User: The target is a response regulator from Oligoflexus.

Target sequence: MLDHSAPREVRILLVEDNDVNSRLAARMLTRLGYTVDTVNNGREAIRALQQQAYPIVLMDLHMPEMDGLAATRWILDHPAELIVVPTIIALTANTLPEDRKRCEESGMADFIAKPIGFESLSTVLEKWSRRVN

Starting antibody Fv: VH: EVQLQESGPSLVKPSQTLSLTCSVTGDSITSYAWSWIRKFPGNKLEYMGYISISGRTKYHPSLKSRISITRDTSKNQYYLQLNSVTTEDTATYYCARQSFDYWGQGTSVTVSS VL: DIVLTQSPATLSVTPGDSVSLSCRASQSVVPNIHWYQQKSHESPRLLIKYASILESGIPSRFSGSGSGTDFTLSINSVETEDFGMYFCQQLRRKNFTFGGGTKLEIK

Folding the sequences together gives this model.
């Protein structure tokens, strides 16, 4: 068993409009030792980033309103409005090369394929959660 | 087309206050945060501070006691005030939109007796 | 405070050469590095945002790469209009620190 019992210092914002997916992902994150807050749309994500530091944002791309790409573009274009400019990681059902390119062009640092698995979540977050103040 | 233009004195005496204006056209100053940046002789850039969408400010720690950034939304302008200047404040001053995609042309300010 | 160290301080090249400019951060940063060009008597011009995204209107001979603490601006086949100063900037922390710059000059 890997030693992940200690809490991590990195606070994660999870942006997911589906309650079941949100609860499942939040439980996985908590089991990995992260502190996580959840919101269910891009507008609420922006509000949260203005009120608290979130070094990492997990952004669902498949939201019907202000979608994840639009929210990402706003966040990265308004660094002064945020406590910390986050690393944004896409949550996407589509992993084709074209979809990866769309994520990169919007400023997302990485992606996690849906449905979210414990191991893929762990691997990607270990990469990005290393000490960053 | 978003355009920014700095205006103000080119010469200021030591111990006085430097006051600069940034006039913005093509965008509302309440839609973004707006910054002041300066370039010293020798090509060093220093971020001075900003005024946010809500009108809150944040300043570089070395300037915190001397700097003020304000705005007038009816004129679509924002301002830099730098108190108690010395020759070390001689620089080219730029205004910029916070995404740093639009900059003014810069205004050269010399602090000299 | 995040310190950005650019190297080399000066790079002398002939038009047509390909070059790479380095920016190193004192802390691990996410891809929140912008690159700027500044020619004599002009304002800074945004070239690359978020380490690798080319700004609209910038020639495709410019590219950016890197992650963590090490970032690179590359110019493929330098043109005479490319000579000038190049700066990196971090946008992770709100003091938005600039690097000291690299001067690209004609050999």
């Amino acid at each position: 068993m890997l030693d992940h019992s200690a809490p991590r210092e990195v606070r994660i914002l999870l942006v997911e409009d589906n309650d079941v997916n949100s609860r499942l992902a939040a439980r996985m994150l908590t089991r990995l030792g992260y502190t996580v807050d959840t919101v269910n749309n891009g507008r609420e994500a922006i509000r949260a980033l203005q009120q608290q530091a979130y070094p990492i944002v997990l952004m669902d791309l498949h939201m019907p309103e202000m979608d994840g790409l639009a929210a990402t573009r706003w966040i990265l274009d308004h660094p002064a409005e945020l406590i910390v400019v986050p690393t944004i990681i896409a949550l996407t059902a589509n992993t084709l090369p074209e979809d990866r390119k769309r994520c990169e062009e919007s400023g997302m640092a990485d992606f996690i394929a849906k449905p979210i698995g414990f191991e893929s979540l762990s691997t990607v977050l270990e990469k990005w959660s290393r000490r960053v103040n | 087309e978003v355009q920014l233009q700095e205006s103000g004195p080119s010469l200021v005496k030591p111990s006085q206050t430097l006051s600069l204006t940034c006039s913005v056209t093509g965008d509302s100053i309440t839609s973004y945060a707006w910054s002041w940046i300066r370039k010293f002789p020798g090509n060093k850039l220093e971020y001075m501070g900003y005024i946010s969408i809500s009108g809150r400010t944040k300043y570089h720690p070395s300037l915190k006691s001397r700097i003020s950034i304000t705005r007038d939304t009816s004129k679509n302008q924002y301002y830099l005030q730098l108190n108690s200047v010395t020759t070390e404040d001689t620089a080219t001053y730029y205004c910029a939109r916070q995404s740093f995609d639009y900059w003014g042309q810069g205004t050269s300010v010399t602090v000299s007796s | 405070d995040i310190v950005l160290t650019q190297s080399p301080a000066t790079l002398s090249v002939t038009p047509g050469d390909s070059v790479s400019l380095s920016c190193r951060a004192s802390q691990s940063v996410v891809p929140n590095i912008h690159w700027y060009q500044q020619k004599s008597h002009e304002s800074p011009r945004l070239l690359i945002k978020y380490a690798s995204i080319l700004e609209s209107g910038i020639p495709s001979r410019f590219s950016g790469s890197g992650s963590g603490t090490d970032f690179t601006l590359s110019i493929n086949s330098v043109e005479t209009e490319d000579f000038g100063m190049y700066f990196c900037q971090q946008l992770r922390r709100k003091n938005f620190t600039f690097g000291g710059g690299t001067k690209l000059e004609i050999k």

All structures and binding outcomes here are predictions, with no measured affinities behind them.

What do L:L91R, L:R93N and L:F96G do?

Reply: They bring a large predicted loss. With each chain numbered sequentially, H: marking heavy, L: light and no prefix the target, L:Leu91 starts against Pro79, L:Phe96 covers Pro79 and Ala80, and L:Arg93 grazes Val84 and Asn133. The candidate cannot be placed reliably, but adding charge and deleting a ring probably suit that nonpolar patch poorly. The starting antibody remains the working design.

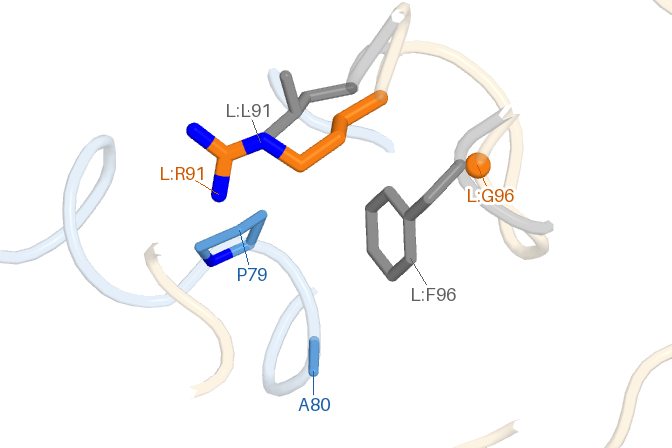
L:L91R and L:F96G overlaid on the earlier pose near Pro79 and Ala80, with old side chains gray, new ones orange and target residues blue. These views use one predicted model apiece and draw its polar contacts as dashes; the text follows the consensus of the predictions, so the two can differ.

User: What about H:A33H, L:V30N and L:Y50L?

Reply: This candidate ranks far lower and is dropped. L:Tyr50 rests on Leu76 and hydrogen-bonds to the Leu76 and Asp77 backbone and the Asp77 side chain. Leucine cannot supply those bonds, a plausible cause, though the new pose is uncertain. H:Ala33 and L:Val30 had only marginal contacts.

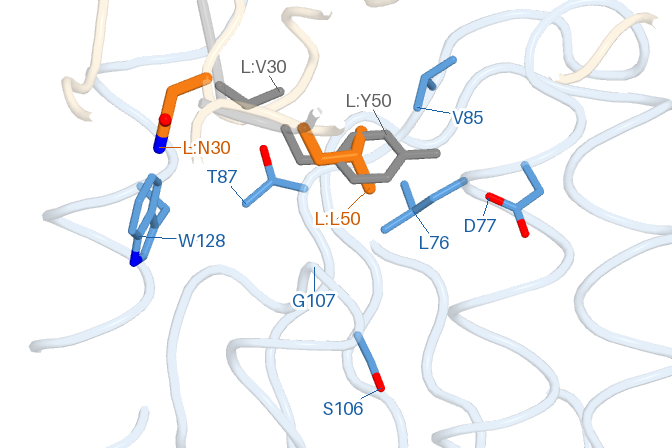
L:Y50L and L:V30N with Leu76, Asp77, Val85 and Thr87.

User: How do H:Y32L, L:R92L and L:K94E fare?

Reply: They underperform in silico and are not kept. H:Tyr32 lay against His78, L:Arg92 bonded to Thr87 and the Val85 backbone, and L:Lys94 bonded to the backbone of Ala80 and Leu82. Glutamate cannot donate hydrogen bonds to carbonyls as lysine can, but without a dependable pose the cause stays open.

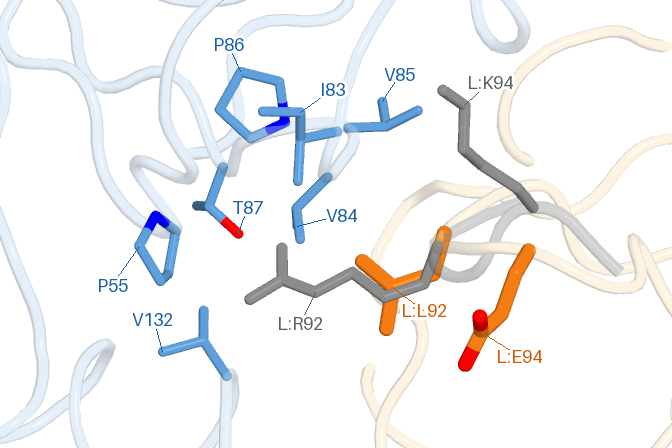
L:R92L and L:K94E with Ile83, Val84, Val85 and Thr87.

User: And H:S99T, L:Y50L and L:F96P?

Reply: A much weaker binder is expected, so the working design stands. H:Ser99 sat against Asp77, and threonine adds bulk there. The binding arrangement is unresolved, but losing the aromatic rings over Leu76 and Pro79 seems likelier to matter, and proline also constrains the loop.

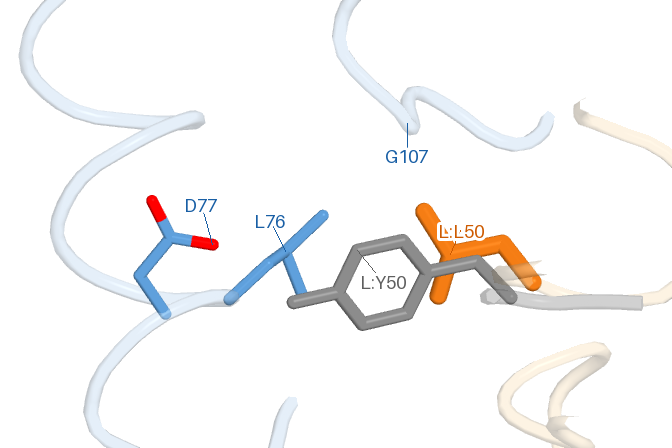
L:Y50L overlaid on the earlier pose near Leu76 and Asp77.

User: What happens with H:Y50R, L:R93S and L:F96P?

Reply: The set is predicted to be severely damaging and is discarded. H:Tyr50 contacted Ala80 and bonded to its backbone, while L:Phe96 also covered that residue. No trustworthy pose emerges; flexible arginine and small proline may simply enclose it less well.

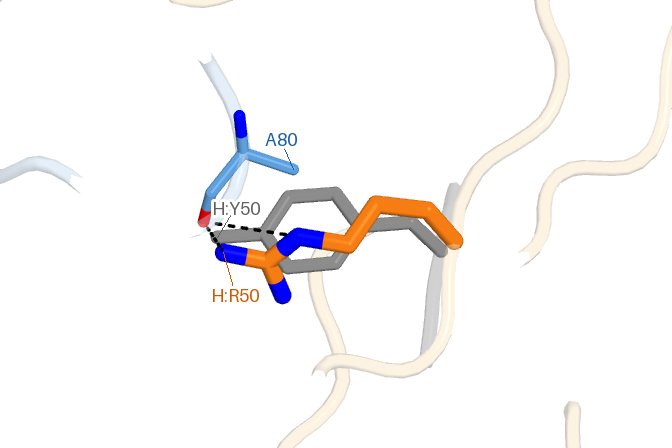
H:Y50R beside Ala80.

User: What of H:Y32Q, L:R92I and L:K94L?

Reply: These rank lower and are left behind. The same positions changed in the third candidate, and again the placement is doubtful. Both sets remove the ring against His78, the arginine near Val85 and the amine that suits the Ala80 and Leu82 backbone, so their effects cannot be separated.

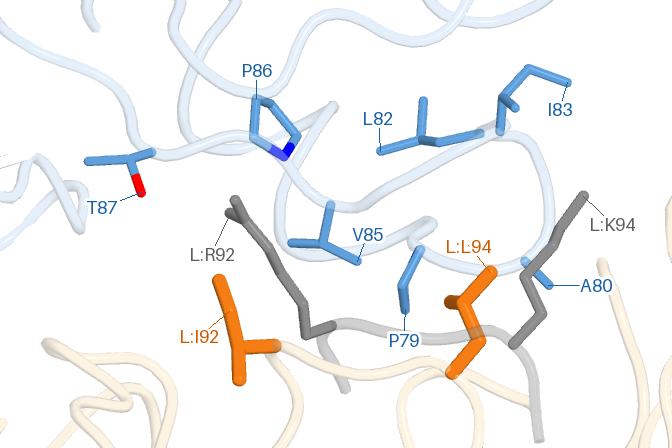
L:K94L and L:R92I with Ala80, Leu82, Val85 and Thr87.

User: How about H:A33Y with L:R93S?

Reply: The pair underperforms badly in silico and is rejected. H:Ala33 only brushed Ala80 and Glu81, and L:Arg93 was similarly peripheral, so lost contacts explain little. Tyrosine may crowd the site, as histidine might have earlier, but the pose is too uncertain to tell.

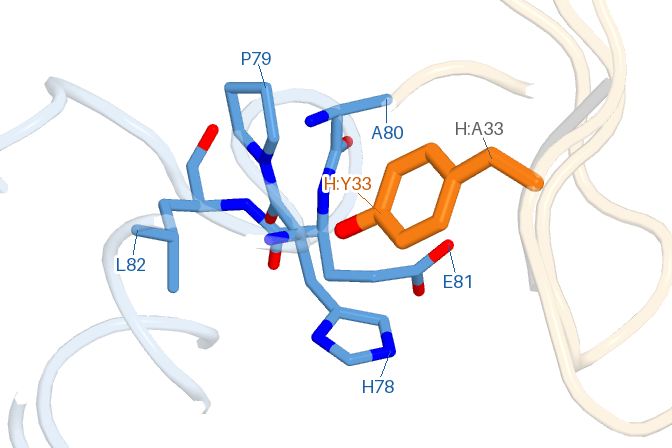
H:A33Y overlaid on the earlier pose near Pro79, Ala80 and Glu81.

User: What do L:S28T, L:R92Y and L:R93V give?

Reply: A large predicted gain, making this the working design. L:Ser28 had grazed Arg131, and L:Arg92 gives up its bonds to Val85 and Thr87, yet none of the new residues holds a consistent contact. Elsewhere, the H:Ser31 backbone bonds to His78, L:Tyr50 reaches Val85 and L:Ile53 meets Gly107, while L:Phe96 leaves Ala80. Shedding the arginines beside nonpolar Val84 may help the fit, though the contacts do not clearly explain the gain.

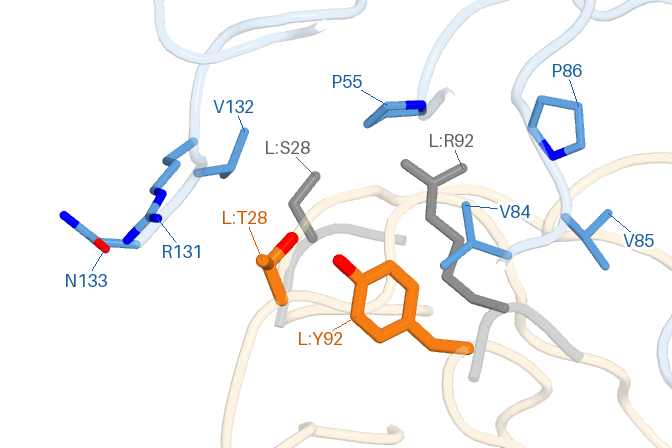
L:R92Y and L:S28T with Val84, Val85, Arg131 and Val132.

User: On that background, what about H:Y50N, L:Y50F and L:L91S?

Reply: The candidate ranks far below the working design, which stays. Asparagine and serine offer less surface for Ala80 and Pro79, and phenylalanine lacks the hydroxyl for bonding to the Leu76 backbone. Any of these could matter, as no reliable complex is predicted.

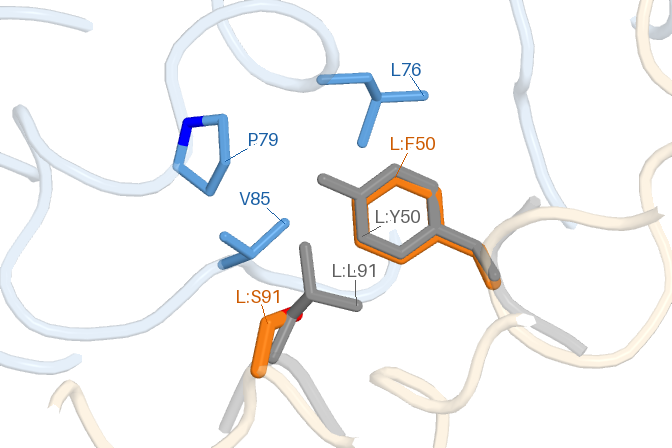
L:Y50F and L:L91S overlaid on the earlier pose near Leu76, Pro79 and Val85.

User: And H:S31Y, H:Y50M and H:S52L?

Reply: They amount to a predicted loss and are set aside. H:Tyr31 keeps the backbone bond to His78, H:Met50 still touches Ala80, and H:Leu52 joins it, where serine only skimmed Glu81. H:Gln98 even gains bonds to the Ala80 and Glu81 backbone. However, L:Phe96 loses Pro79, suggesting that added contacts may not compensate for disturbed central packing.

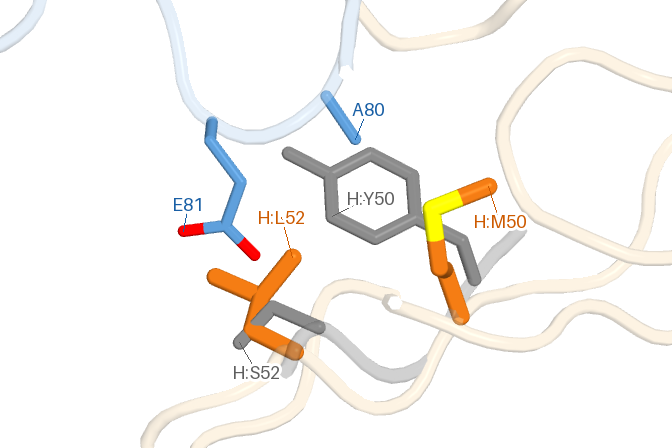
H:Y50M and H:S52L with Ala80 and Glu81.

User: How do H:Q98D and L:L91I compare?

Reply: They outperform the working design in silico and are carried forward. H:Asp98 retains glutamine's contacts with Pro79 and Ala80, adds His78 and bonds to the Ala80 backbone. Its carboxylate suits a backbone amide, which may outweigh repulsion from nearby Glu81. L:Ile91 stays on Pro79. In addition, H:Tyr50 bonds to the Ala80 backbone, the L:Val30 backbone bonds to Thr87, and L:Tyr92 settles against Val84. Neither mutation can be credited alone.

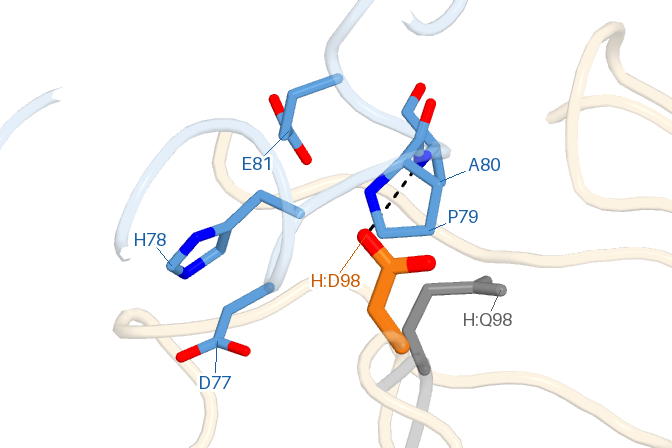
H:Q98D with His78, Pro79, Ala80 and Glu81.

User: What follows from L:Y50D and L:I91V?

Reply: Weaker binding is expected, so neither is adopted. L:Asp50 hardly reaches Leu76, giving up tyrosine's backbone bond and its packing on Leu76 and Val85. L:Asn32 also loses a bond to the Val85 backbone, and a new salt bridge from L:Lys49 to Asp77 apparently falls short of compensating. Since L:Val91 still contacts Pro79, the missing tyrosine is the likelier cause.

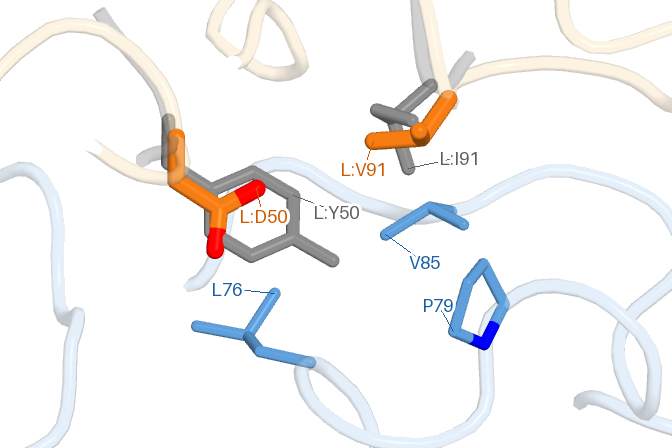
L:Y50D and L:I91V with Leu76, Pro79 and Val85.

User: What about H:S31N, L:P31I and L:N32S?

Reply: This combination is predicted to be advantageous and becomes the working design. L:Ile31 lies against Trp128, whereas proline touched Thr87. H:Asn31 loses the backbone bond to His78, and L:Ser32 loses asparagine's bond to Val85. H:Ile53 gains Trp74 and L:Lys94 packs against Ala80, while L:Val30 loses its Thr87 bond and L:Ile91 eases off Pro79. Nonpolar contact with the tryptophans plausibly outweighs the lost hydrogen bonds.

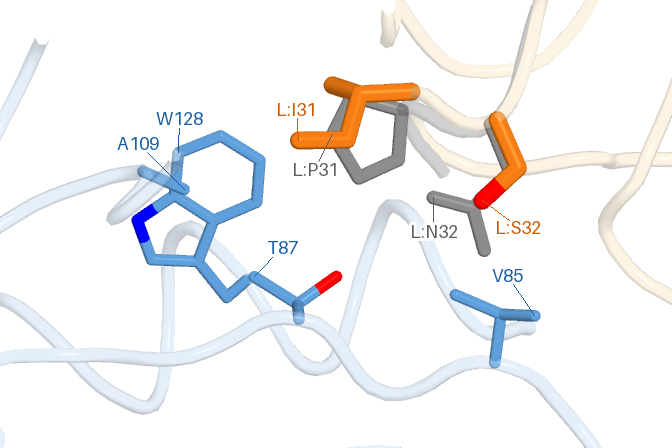
L:P31I and L:N32S with Val85, Thr87 and Trp128.

User: And L:I53L with L:I91V?

Reply: They are predicted to be tolerated, ranking about level, and the working design is unchanged. L:Leu53 contacts Glu105 in place of Gly107, L:Val91 skims Pro79 and Val85 just as isoleucine did, and L:Lys49 pairs with Asp77. Both swaps preserve aliphatic character, which probably explains the small effect.

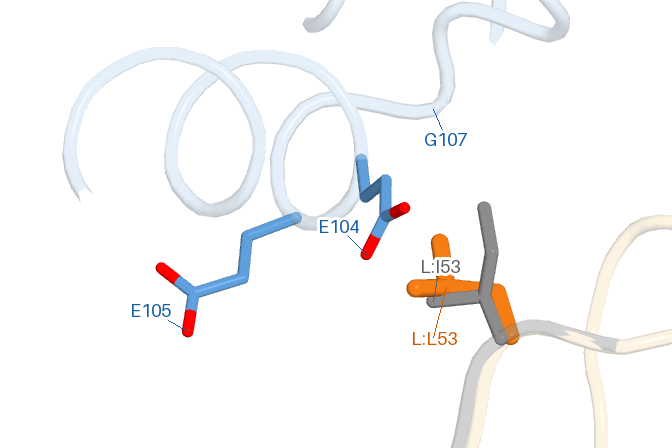
L:I53L with Glu104, Glu105 and Gly107.

User: Which design is best overall, and what does this target want?

Reply: The best carries H:S31N, H:Q98D, L:S28T, L:P31I, L:N32S, L:L91I, L:R92Y and L:R93V. It ranks far above the start, with a confidently predicted interface.

Final sequence: VH: EVQLQESGPSLVKPSQTLSLTCSVTGDSITNYAWSWIRKFPGNKLEYMGYISISGRTKYHPSLKSRISITRDTSKNQYYLQLNSVTTEDTATYYCARDSFDYWGQGTSVTVSS VL: DIVLTQSPATLSVTPGDSVSLSCRASQTVVISIHWYQQKSHESPRLLIKYASILESGIPSRFSGSGSGTDFTLSINSVETEDFGMYFCQQIYVKNFTFGGGTKLEIK

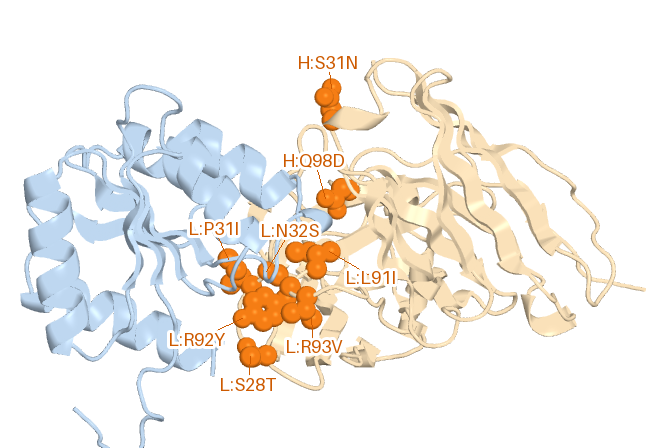
The final complex, with the target pale blue, the binder pale orange and side chains that differ from the start as orange spheres.

The predictions favor surrounding the target's Leu76 to Val85 stretch with aromatic rings and partners for its backbone. L:Tyr50 serves Leu76 and Val85, H:Tyr32 covers His78, and H:Tyr50 and L:Phe96 enclose Ala80, with the latter also on Pro79. H:Asp98 and L:Lys94 hydrogen-bond to the backbone around Ala80, and H:Ser99 to that of Asp77.

Around this center, they favor largely nonpolar side chains: L:Tyr92 and L:Val93 at Val84, H:Ile53 at Trp74, and L:Val30 and L:Ile31 at Trp128. L:Thr28 and L:Ser67 add polar contacts with Arg131. Light-chain positions 53 and 91 accept similar aliphatic residues.

The predictions disfavor replacing the central aromatics or L:Lys94, enlarging H:Ala33, or putting a charged or polar residue at light-chain position 91. Because every candidate combined mutations, these preferences are inferences, and extra hydrogen bonds or salt bridges alone do not assure a predicted gain.